# Tuning a minibinder against an Aerococcaceae methyltransferase domain-containing protein

The starting design is an 89-residue helical minibinder that rests three helices against a methyltransferase domain-containing protein from Aerococcaceae.

Target sequence: MNEFKNIATIYDRFNDLGLYEEWLTFTLAHLDGPGYKVLDAACGTGYFTRMLAPFTKEIHGFDRDPAMLAANSDSNNEPLMNGQFFQADMLDLKRLASDYDLVTCYADSLCFLVDELSLSCALDQFYQRLVPGGLLLFDVWTPYQLTDYFANFSYHDQDDRGALLWDSQVDASQLRVQHQLNYFEQSVEDPRMYQRLKTTLIERTYPMSTYLTLLQEVGFKSSRIKVTCDFSLDAYSPDQDKTATRWFFACYKEED

Starting design: MSEEELRDFARAVYFDLVVFLRKNLSREELKEILSEAFGGDESKSDAEKRDKLFEKVIEKFEELSRDMPEEELEDLIKNYKKLMELLNE

The two are predicted to dock like this:
Amino acid sequence: MNEFKNIATIYDRFNDLGLYEEWLTFTLAHLDGPGYKVLDAACGTGYFTRMLAPFTKEIHGFDRDPAMLAANSDSNNEPLMNGQFFQADMLDLKRLASDYDLVTCYADSLCFLVDELSLSCALDQFYQRLVPGGLLLFDVWTPYQLTDYFANFSYHDQDDRGALLWDSQVDASQLRVQHQLNYFEQSVEDPRMYQRLKTTLIERTYPMSTYLTLLQEVGFKSSRIKVTCDFSLDAYSPDQDKTATRWFFACYKEED
Amino acid sequence: MSEEELRDFARAVYFDLVVFLRKNLSREELKEILSEAFGGDESKSDAEKRDKLFEKVIEKFEELSRDMPEEELEDLIKNYKKLMELLNE
């Protein structure tokens, strides 16, 4: 019996889960103590959310995709001791309380919003959920990651249960990538037969100036926006645009 | 001490231990410790994962503290020892 009914969870399986420890370490470097109420946006299967939970007062995780949430509940994972998972769309969080100390949106999740209006909307929703003095942490792919790495990306991997083929195509003029994923899952009934699971994922990024403009438009002051690269805590420099794969943003909402 | 108060105290101690390790380890070394606690077997319960993390953090804390004067770590070691006493009661 195959556990993988959703190719998006297969995508996460073949991503390097060791990177989530990097997001954890990065997150903890920005906290003053364990008393934060946290909202983890686009939490997927909840792997990162569960890693962060022991270090928080209360934590909520949400994802729009019901298949991600189903995988979240299907793996022998227990409910969060100090929080919950739920279905929501980051474009419409008005029903949530506005009392979070920290909002996280990691693993290039904002890059799946493939137009600037949707990105602006999500950033505004995150801003509105924060208390005064609250923190937004997120990462996005850099233009370099798209134009240098994904432009010619072809990947395959296999295990005892199946094989993954992952190819990417990039439109550099729009900073947009299309990922084609094909997973061939071995049949339980006949090991010579395979079921093809296919999906297309589309991501987009933007120049640094676009992110900074949108963040300021939703209410973050420029002096309260800090940018770093690739899990480093060192301040961003434009020289890093030749090598950095991810930009990280730490954005503080003004105190009252 | 209530169970909730013990959990809150344990969380504060874990937080301080990870801050200590971050200051004294490379990012890669800390990632490896956390990966040992969280990586691999996804069939584990959340309680088993937490117990594994605690074990790894404590192992690294004890390893590192043997190389540093105790007075530099006085408050951290005091709270760590108090937590271990409370967990053994």
């Amino acid at each position: 019996m195959n556990e993988f009914k959703n190719i998006a969870t297969i995508y996460d399986r073949f991503n390097d889960l060791g990177l989530y420890e990097e997001w954890l370490t990065f997150t903890l470097a920005h906290l003053d103590g364990p008393g934060y109420k946290v909202l983890d946006a686009a939490c997927g299967t909840g792997y990162f959310t569960r890693m962060l939970a022991p270090f928080t007062k209360e934590i909520h995780g949400f994802d729009r995709d019901p298949a991600m949430l189903a995988a979240n509940s299907d793996s022998n994972n227990e409910p969060l001791m100090n929080g919950q998972f739920f279905q929501a769309d980051m474009l419409d969080l008005k029903r949530l309380a506005s009392d979070y100390d920290l909002v996280t949106c990691y693993a290039d999740s904002l890059c799946f919003l493939v137009d600037e209006l949707s990105l602006s909307c999500a950033l505004d929703q995150f801003y509105q959920r924060l208390v005064p003095g609250g923190l937004l942490l997120f990462d996005v792919w850099t233009p370099y990651q798209l134009t240098d790495y994904f432009a010619n990306f072809s990947y395959h991997d296999q295990d005892d249960r199946g094989a993954l083929l992952w190819d990417s195509q990039v439109d550099a003029s729009q900073l947009r990538v299309q990922h084609q994923l094909n997973y061939f899952e071995q049949s339980v009934e006949d090991p010579r037969m395979y079921q093809r699971l296919k999906t297309t994922l589309i991501e987009r990024t933007y120049p640094m100036s676009t992110y900074l403009t949108l963040l300021q438009e939703v209410g973050f002051k420029s002096s309260r926006i800090k940018v770093t690269c690739d899990f480093s805590l060192d301040a961003y420099s434009p020289d890093q645009d030749k090598t950095a794969t991810r930009w990280f943003f730490a954005c503080y909402k003004e105190e009252d | 001490m209530s169970e909730e108060e013990l959990r809150d105290f344990a969380r504060a101690v874990y937080f301080d231990l990870v801050v200590f390790l971050r200051k004294n380890l490379s990012r890669e070394e800390l990632k490896e410790i956390l990966s040992e606690a969280f990586g691999g077997d996804e069939s584990k319960s959340d309680a088993e994962k937490r117990d594994k993390l605690f074990e790894k953090v404590i192992e690294k804390f004890e390893e590192l503290s043997r190389d540093m004067p105790e007075e530099e770590l006085e408050d951290l070691i005091k709270n760590y020892k108090k937590l271990m006493e409370l967990l053994n009661e």

On binder helix 1, Arg11, Phe15 and Val18 cover a largely nonpolar patch that includes the target's Leu28, Pro34 and Phe55. Helix 2 follows a target helix bearing Glu21, Glu22 and Thr25. From helix 3, Asp46 forms a salt bridge with the target's Arg50, while the binder's own Arg50 lies against target Pro54.

All structures and outcomes here come from computer predictions assessed at the interface, not from measurements. Each trial mutates the running best and is compared with it.

## Trial 1: Phe15 to Tyr, Lys31 to Ile

What happens when helix 1 gains a hydroxyl and helix 2 loses a charge?

Prediction: The effect is negative, and the starting design stays. Phe15 originally nestles against target Leu28, Phe55 and the loop from Leu31 to Pro34, while Lys31 touches target Gly18 and Glu22. The variant cannot be placed reliably, and either mutation could be responsible.

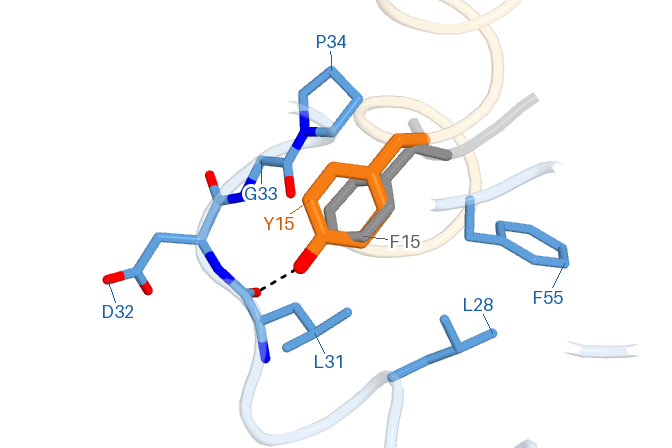
Phe15 to Tyr near target Leu28, Pro34 and Phe55, with the old side chain gray, the new one orange and target residues blue. Only one of the repeated predictions is pictured each time, with dashes for its possible hydrogen bonds; the text goes by what most predictions agree on, which may be fewer bonds.

## Trial 2: Lys31 to Phe

How does an aromatic ring fare at this helix 2 position?

Prediction: Its effect is negative, so the mutation is dropped. With no dependable pose, there are no new contacts to compare. Removing a positive charge beside target Glu22 may be costly among these particular binder neighbors.

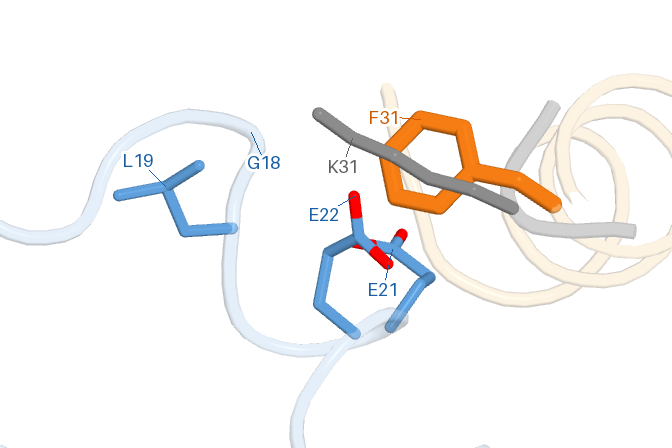
Lys31 to Phe near target Gly18, Glu21 and Glu22.

## Trial 3: Ser35 to Arg

Does a long, positive side chain further along helix 2 matter?

Prediction: The effect is neutral, and the running best is unchanged. Ser35 only grazes target Glu21, whereas arginine forms a salt bridge with it. The cost of shedding water and immobilizing a flexible side chain may cancel that attraction.

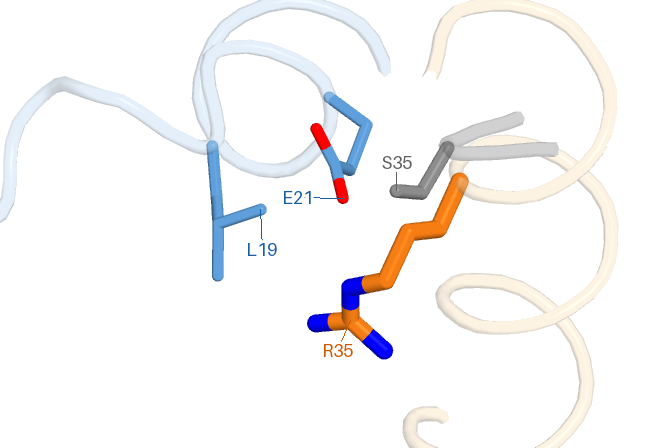
Ser35 to Arg near target Leu19 and Glu21.

## Trial 4: Arg27 to Lys, Leu30 to Trp, Lys31 to Phe

What comes of a different positive residue and two aromatic ones on helix 2?

Prediction: A large positive effect makes this the running best. Lys27 keeps the salt bridge to target Glu22 but gives up arginine's hydrogen bond to the target Asp230 backbone. Where Leu30 simply packs against target Thr25, Trp30 hydrogen-bonds to it. Phe31 lies against target Glu21 and Glu22, and binder Arg11 loses several contacts.

Phe31 is unfavorable alone, so its value appears to depend on its neighbors. No single mutation can take the credit.

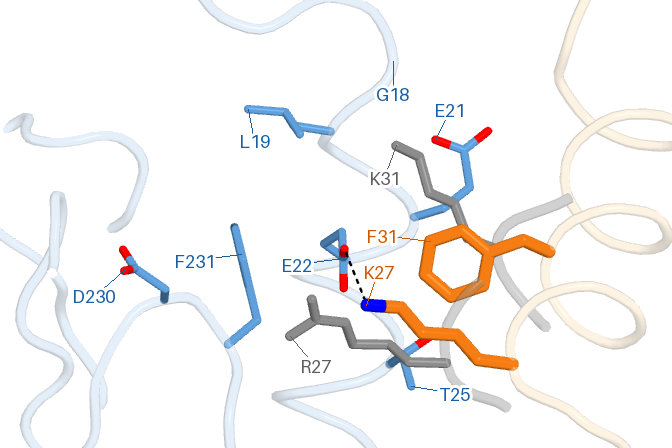
Lys31 to Phe and Arg27 to Lys near target Glu21, Glu22, Thr25 and Asp230.

## Trial 5: Arg22 to Phe, Lys27 to Arg

What if helix 1 takes another ring while position 27 returns to arginine?

Prediction: The effect is strongly negative, and neither mutation is kept. In the running best, Arg22 touches target Leu28 and Ala29, and Lys27 pairs with target Glu22. The variant has no trustworthy pose. Since arginine preserves the charge at 27, Phe22 is the likelier cause, though it is not tested alone.

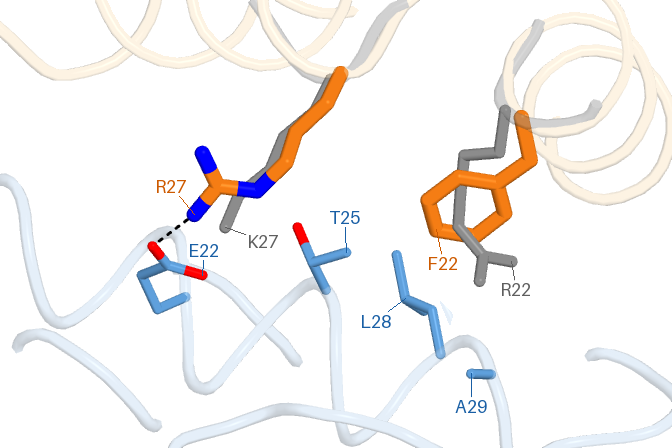
Arg22 to Phe and Lys27 to Arg near target Glu22, Thr25, Leu28 and Ala29.

## Trial 6: Tyr14 to Phe

How much difference does removing one hydroxyl from helix 1 make?

Prediction: The effect is large and positive, giving a new running best. Both rings pack against target Phe55, and binder Arg22 loses touch with target Ala29, so the contacts do not explain the size of the gain. Plausibly, this nonpolar surface favors a ring with no hydroxyl to pull out of water.

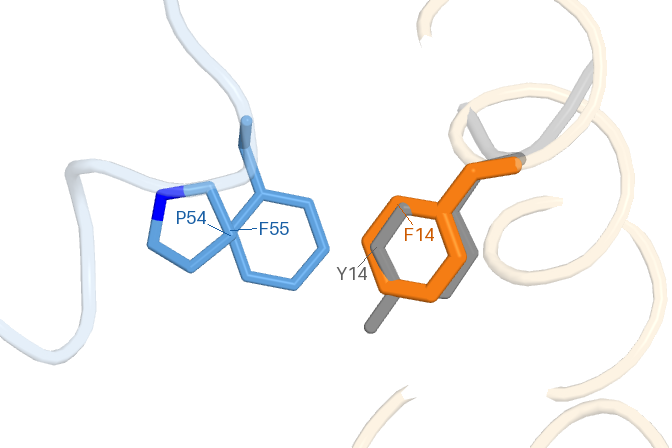
Tyr14 to Phe near target Pro54 and Phe55.

## Trial 7: Arg11 to Leu, Phe15 to Met, Arg50 to Phe

How do three nonpolar replacements across helices 1 and 3 fare?

Prediction: Together they have a negative effect and are discarded. Leu11 keeps target Pro34 but loses Lys57, and Met15 no longer reaches target Leu31 or Asp32. Phe50 retains only target Pro54, surrendering Ala53, Met81 and a hydrogen bond to Asn82. Thinner coverage at all three positions may explain the result.

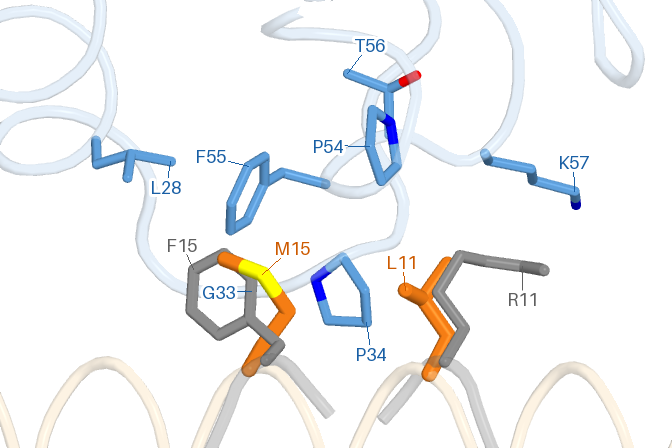
Phe15 to Met and Arg11 to Leu near target Pro34, Phe55 and Lys57.

## Trial 8: Ala12 to Gln, Val18 to Ser

What do two polar residues do on helix 1, one larger than before and one smaller?

Prediction: Their effect is positive, and both join the running best. Gln12 packs against target Pro34, which alanine hardly reaches. Ser18 touches target Phe55 as valine does, and binder Phe14 now also meets target Pro54. The helix may be settling more closely, but the two contributions cannot be separated.

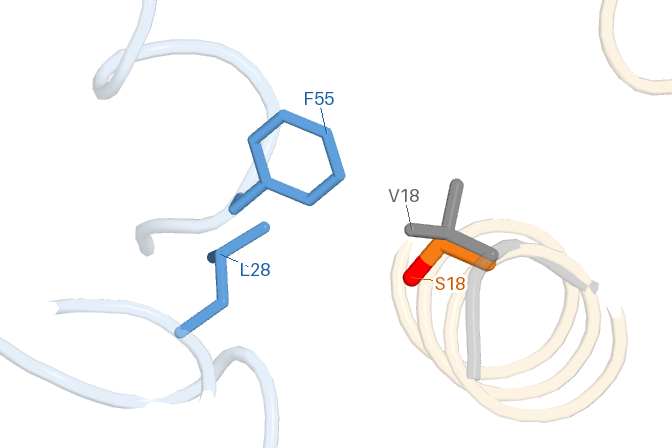
Val18 to Ser near target Leu28 and Phe55.

## Trial 9: Phe14 to Val, Leu53 to Phe

What follows when helix 1 gives up a ring and helix 3 acquires one?

Prediction: The result is a negative effect, leaving the running best in place. Phe14 and Leu53 each cover target Pro54 and Phe55. Val14 makes no lasting contact, and Phe53 touches only Phe55. Valine is probably too short, and the added ring does not appear to compensate.

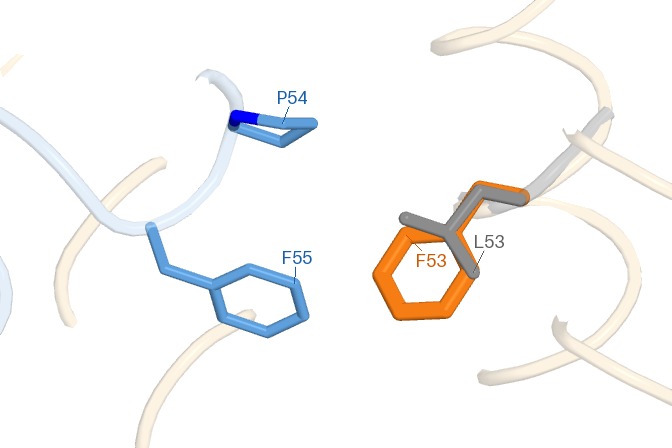
Leu53 to Phe near target Pro54 and Phe55.

## Trial 10: Arg50 to Tyr

How does a polar aromatic residue compare with arginine on helix 3?

Prediction: The effect is about nil, so arginine stays. Tyr50 keeps target Pro54 and hydrogen-bonds to the backbone of target Arg50, but loses target Ala53, Met81 and Asn82. Binder Asp46 also loses contacts and comes near the like-charged target Glu78, while binder Glu42 gains a backbone hydrogen bond to target Asn76. Gains and losses seem to balance.

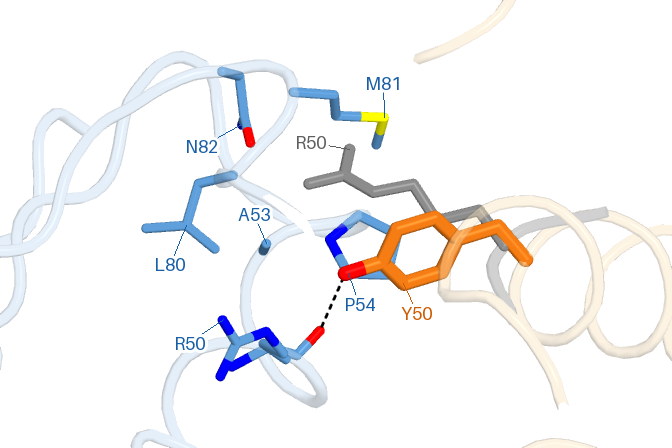
Binder Arg50 to Tyr near target Arg50, Pro54, Met81 and Asn82.

## Trial 11: Arg11 to His, Phe15 to Pro, Phe31 to Tyr

What is the result of three different rings across helices 1 and 2?

Prediction: The effect is heavily negative, and all three are set aside. No reliable pose emerges to replace the contacts with the target's Pro34 loop, Glu21 and Glu22. Pro15 is a natural suspect, because proline removes the broad aromatic face and cannot donate a helical backbone hydrogen bond.

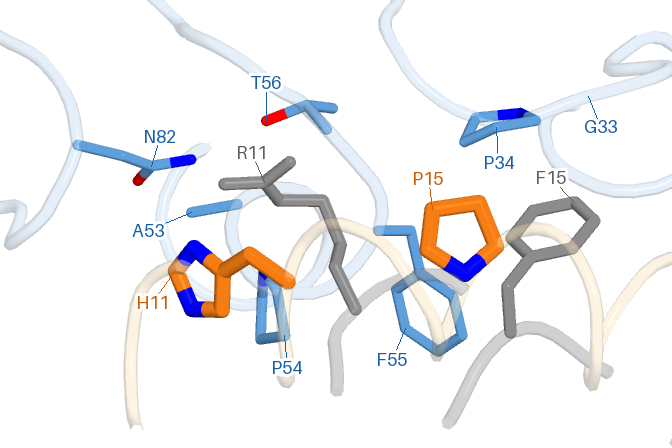
Phe15 to Pro and Arg11 to His near target Gly33, Pro34 and Phe55.

## Trial 12: Lys27 to Arg

Does the choice of positive side chain matter at this helix 2 position?

Prediction: There is essentially no effect, and lysine remains. Both residues form a salt bridge with target Glu22, suggesting that either can supply the charge. This also adds to the suspicion of Phe22 in trial 5, although the background has changed.

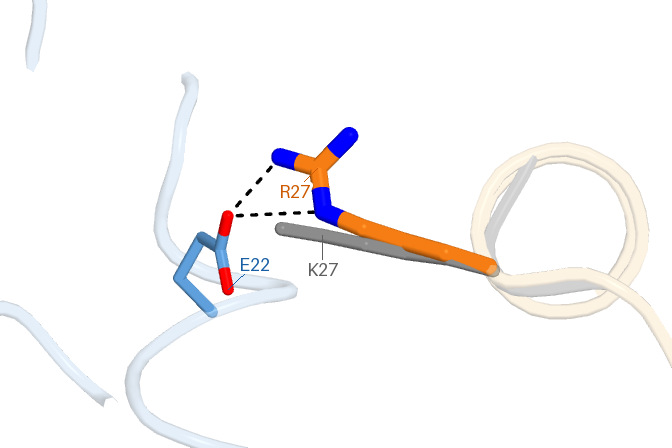
Lys27 to Arg beside target Glu22.

## Trial 13: Arg11 to Leu, Phe15 to Ser, Leu34 to Phe

What happens with two smaller side chains on helix 1 and a larger one on helix 2?

Prediction: A large negative effect leaves the running best as it is. The variant finds no convincing placement. Serine probably cannot cover the target loop as Phe15 does, and a ring may crowd Leu34's place among target Glu21, Leu24 and Met51. Leu11 could also contribute.

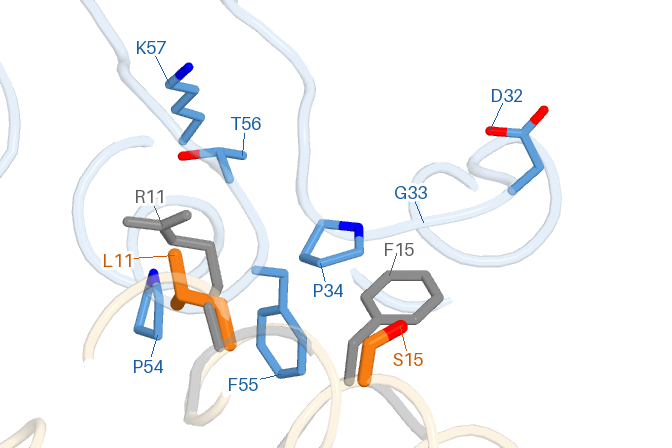
Phe15 to Ser and Arg11 to Leu near target Pro34, Phe55 and Lys57, with the variant laid onto the earlier design's pose.

## Trial 14: Arg11 to Lys, Leu34 to Pro

How does the binder respond to lysine on helix 1 and proline on helix 2?

Prediction: The effect is sharply negative, so neither carries forward. The pose is too uncertain to show contacts. Lysine preserves the charge at 11, whereas proline likely distorts helix 2 and removes leucine's packing against target Leu24 and Met51.

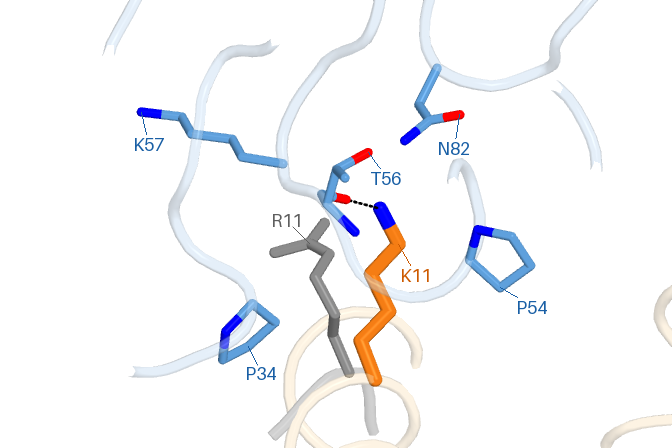
Arg11 to Lys near target Pro34, Thr56 and Lys57.

## Trial 15: Phe31 to His

What does a smaller, polar ring do on helix 2?

Prediction: The effect is neutral, and phenylalanine is retained. His31 still packs against target Glu21 and Glu22, adding hydrogen bonds to the Glu21 backbone and to target Thr25. These may merely replace bonds otherwise made with water.

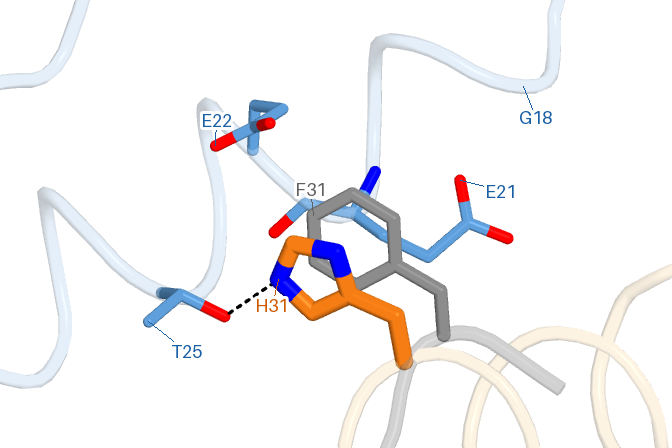
Phe31 to His near target Glu21, Glu22 and Thr25.

## The resulting design

The overall best comes from trial 8 and carries Ala12 to Gln, Tyr14 to Phe, Val18 to Ser, Arg27 to Lys, Leu30 to Trp and Lys31 to Phe. Its interface is confidently modelled, and the predicted effect relative to the start is strongly positive.

Final design: MSEEELRDFARQVFFDLSVFLRKNLSKEEWFEILSEAFGGDESKSDAEKRDKLFEKVIEKFEELSRDMPEEELEDLIKNYKKLMELLNE

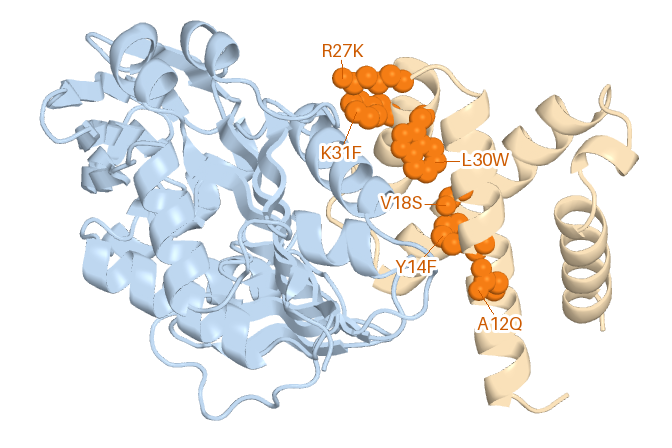
The whole final complex, with the target pale blue, the binder pale orange and side chains that differ from the start as orange spheres.

## What this target wants

The predictions favor nonpolar cover over the target's Pro34, Pro54 and Phe55, supplied by binder Phe14, Phe15 and Leu53. Phenylalanine over tyrosine at 14 is the clearest single preference, while Gln12 and Ser18 are favored as a pair.

Along the target's acidic helix, they favor lysine or arginine at binder 27 facing target Glu22, Trp30 at target Thr25, and phenylalanine or histidine at 31 alongside that tryptophan. Binder Leu34 and Phe38 pack against target Met51. On helix 3, Asp46 pairs with target Arg50, and binder position 50 accepts arginine or tyrosine.

The predictions discourage proline within these helices and Phe31 in the otherwise unchanged starting design. Every variant replacing binder Arg11, Phe15, Arg22 or Leu34 also fares worse, though none changes one of them alone. An extra salt bridge or hydrogen bond does not by itself ensure a predicted gain.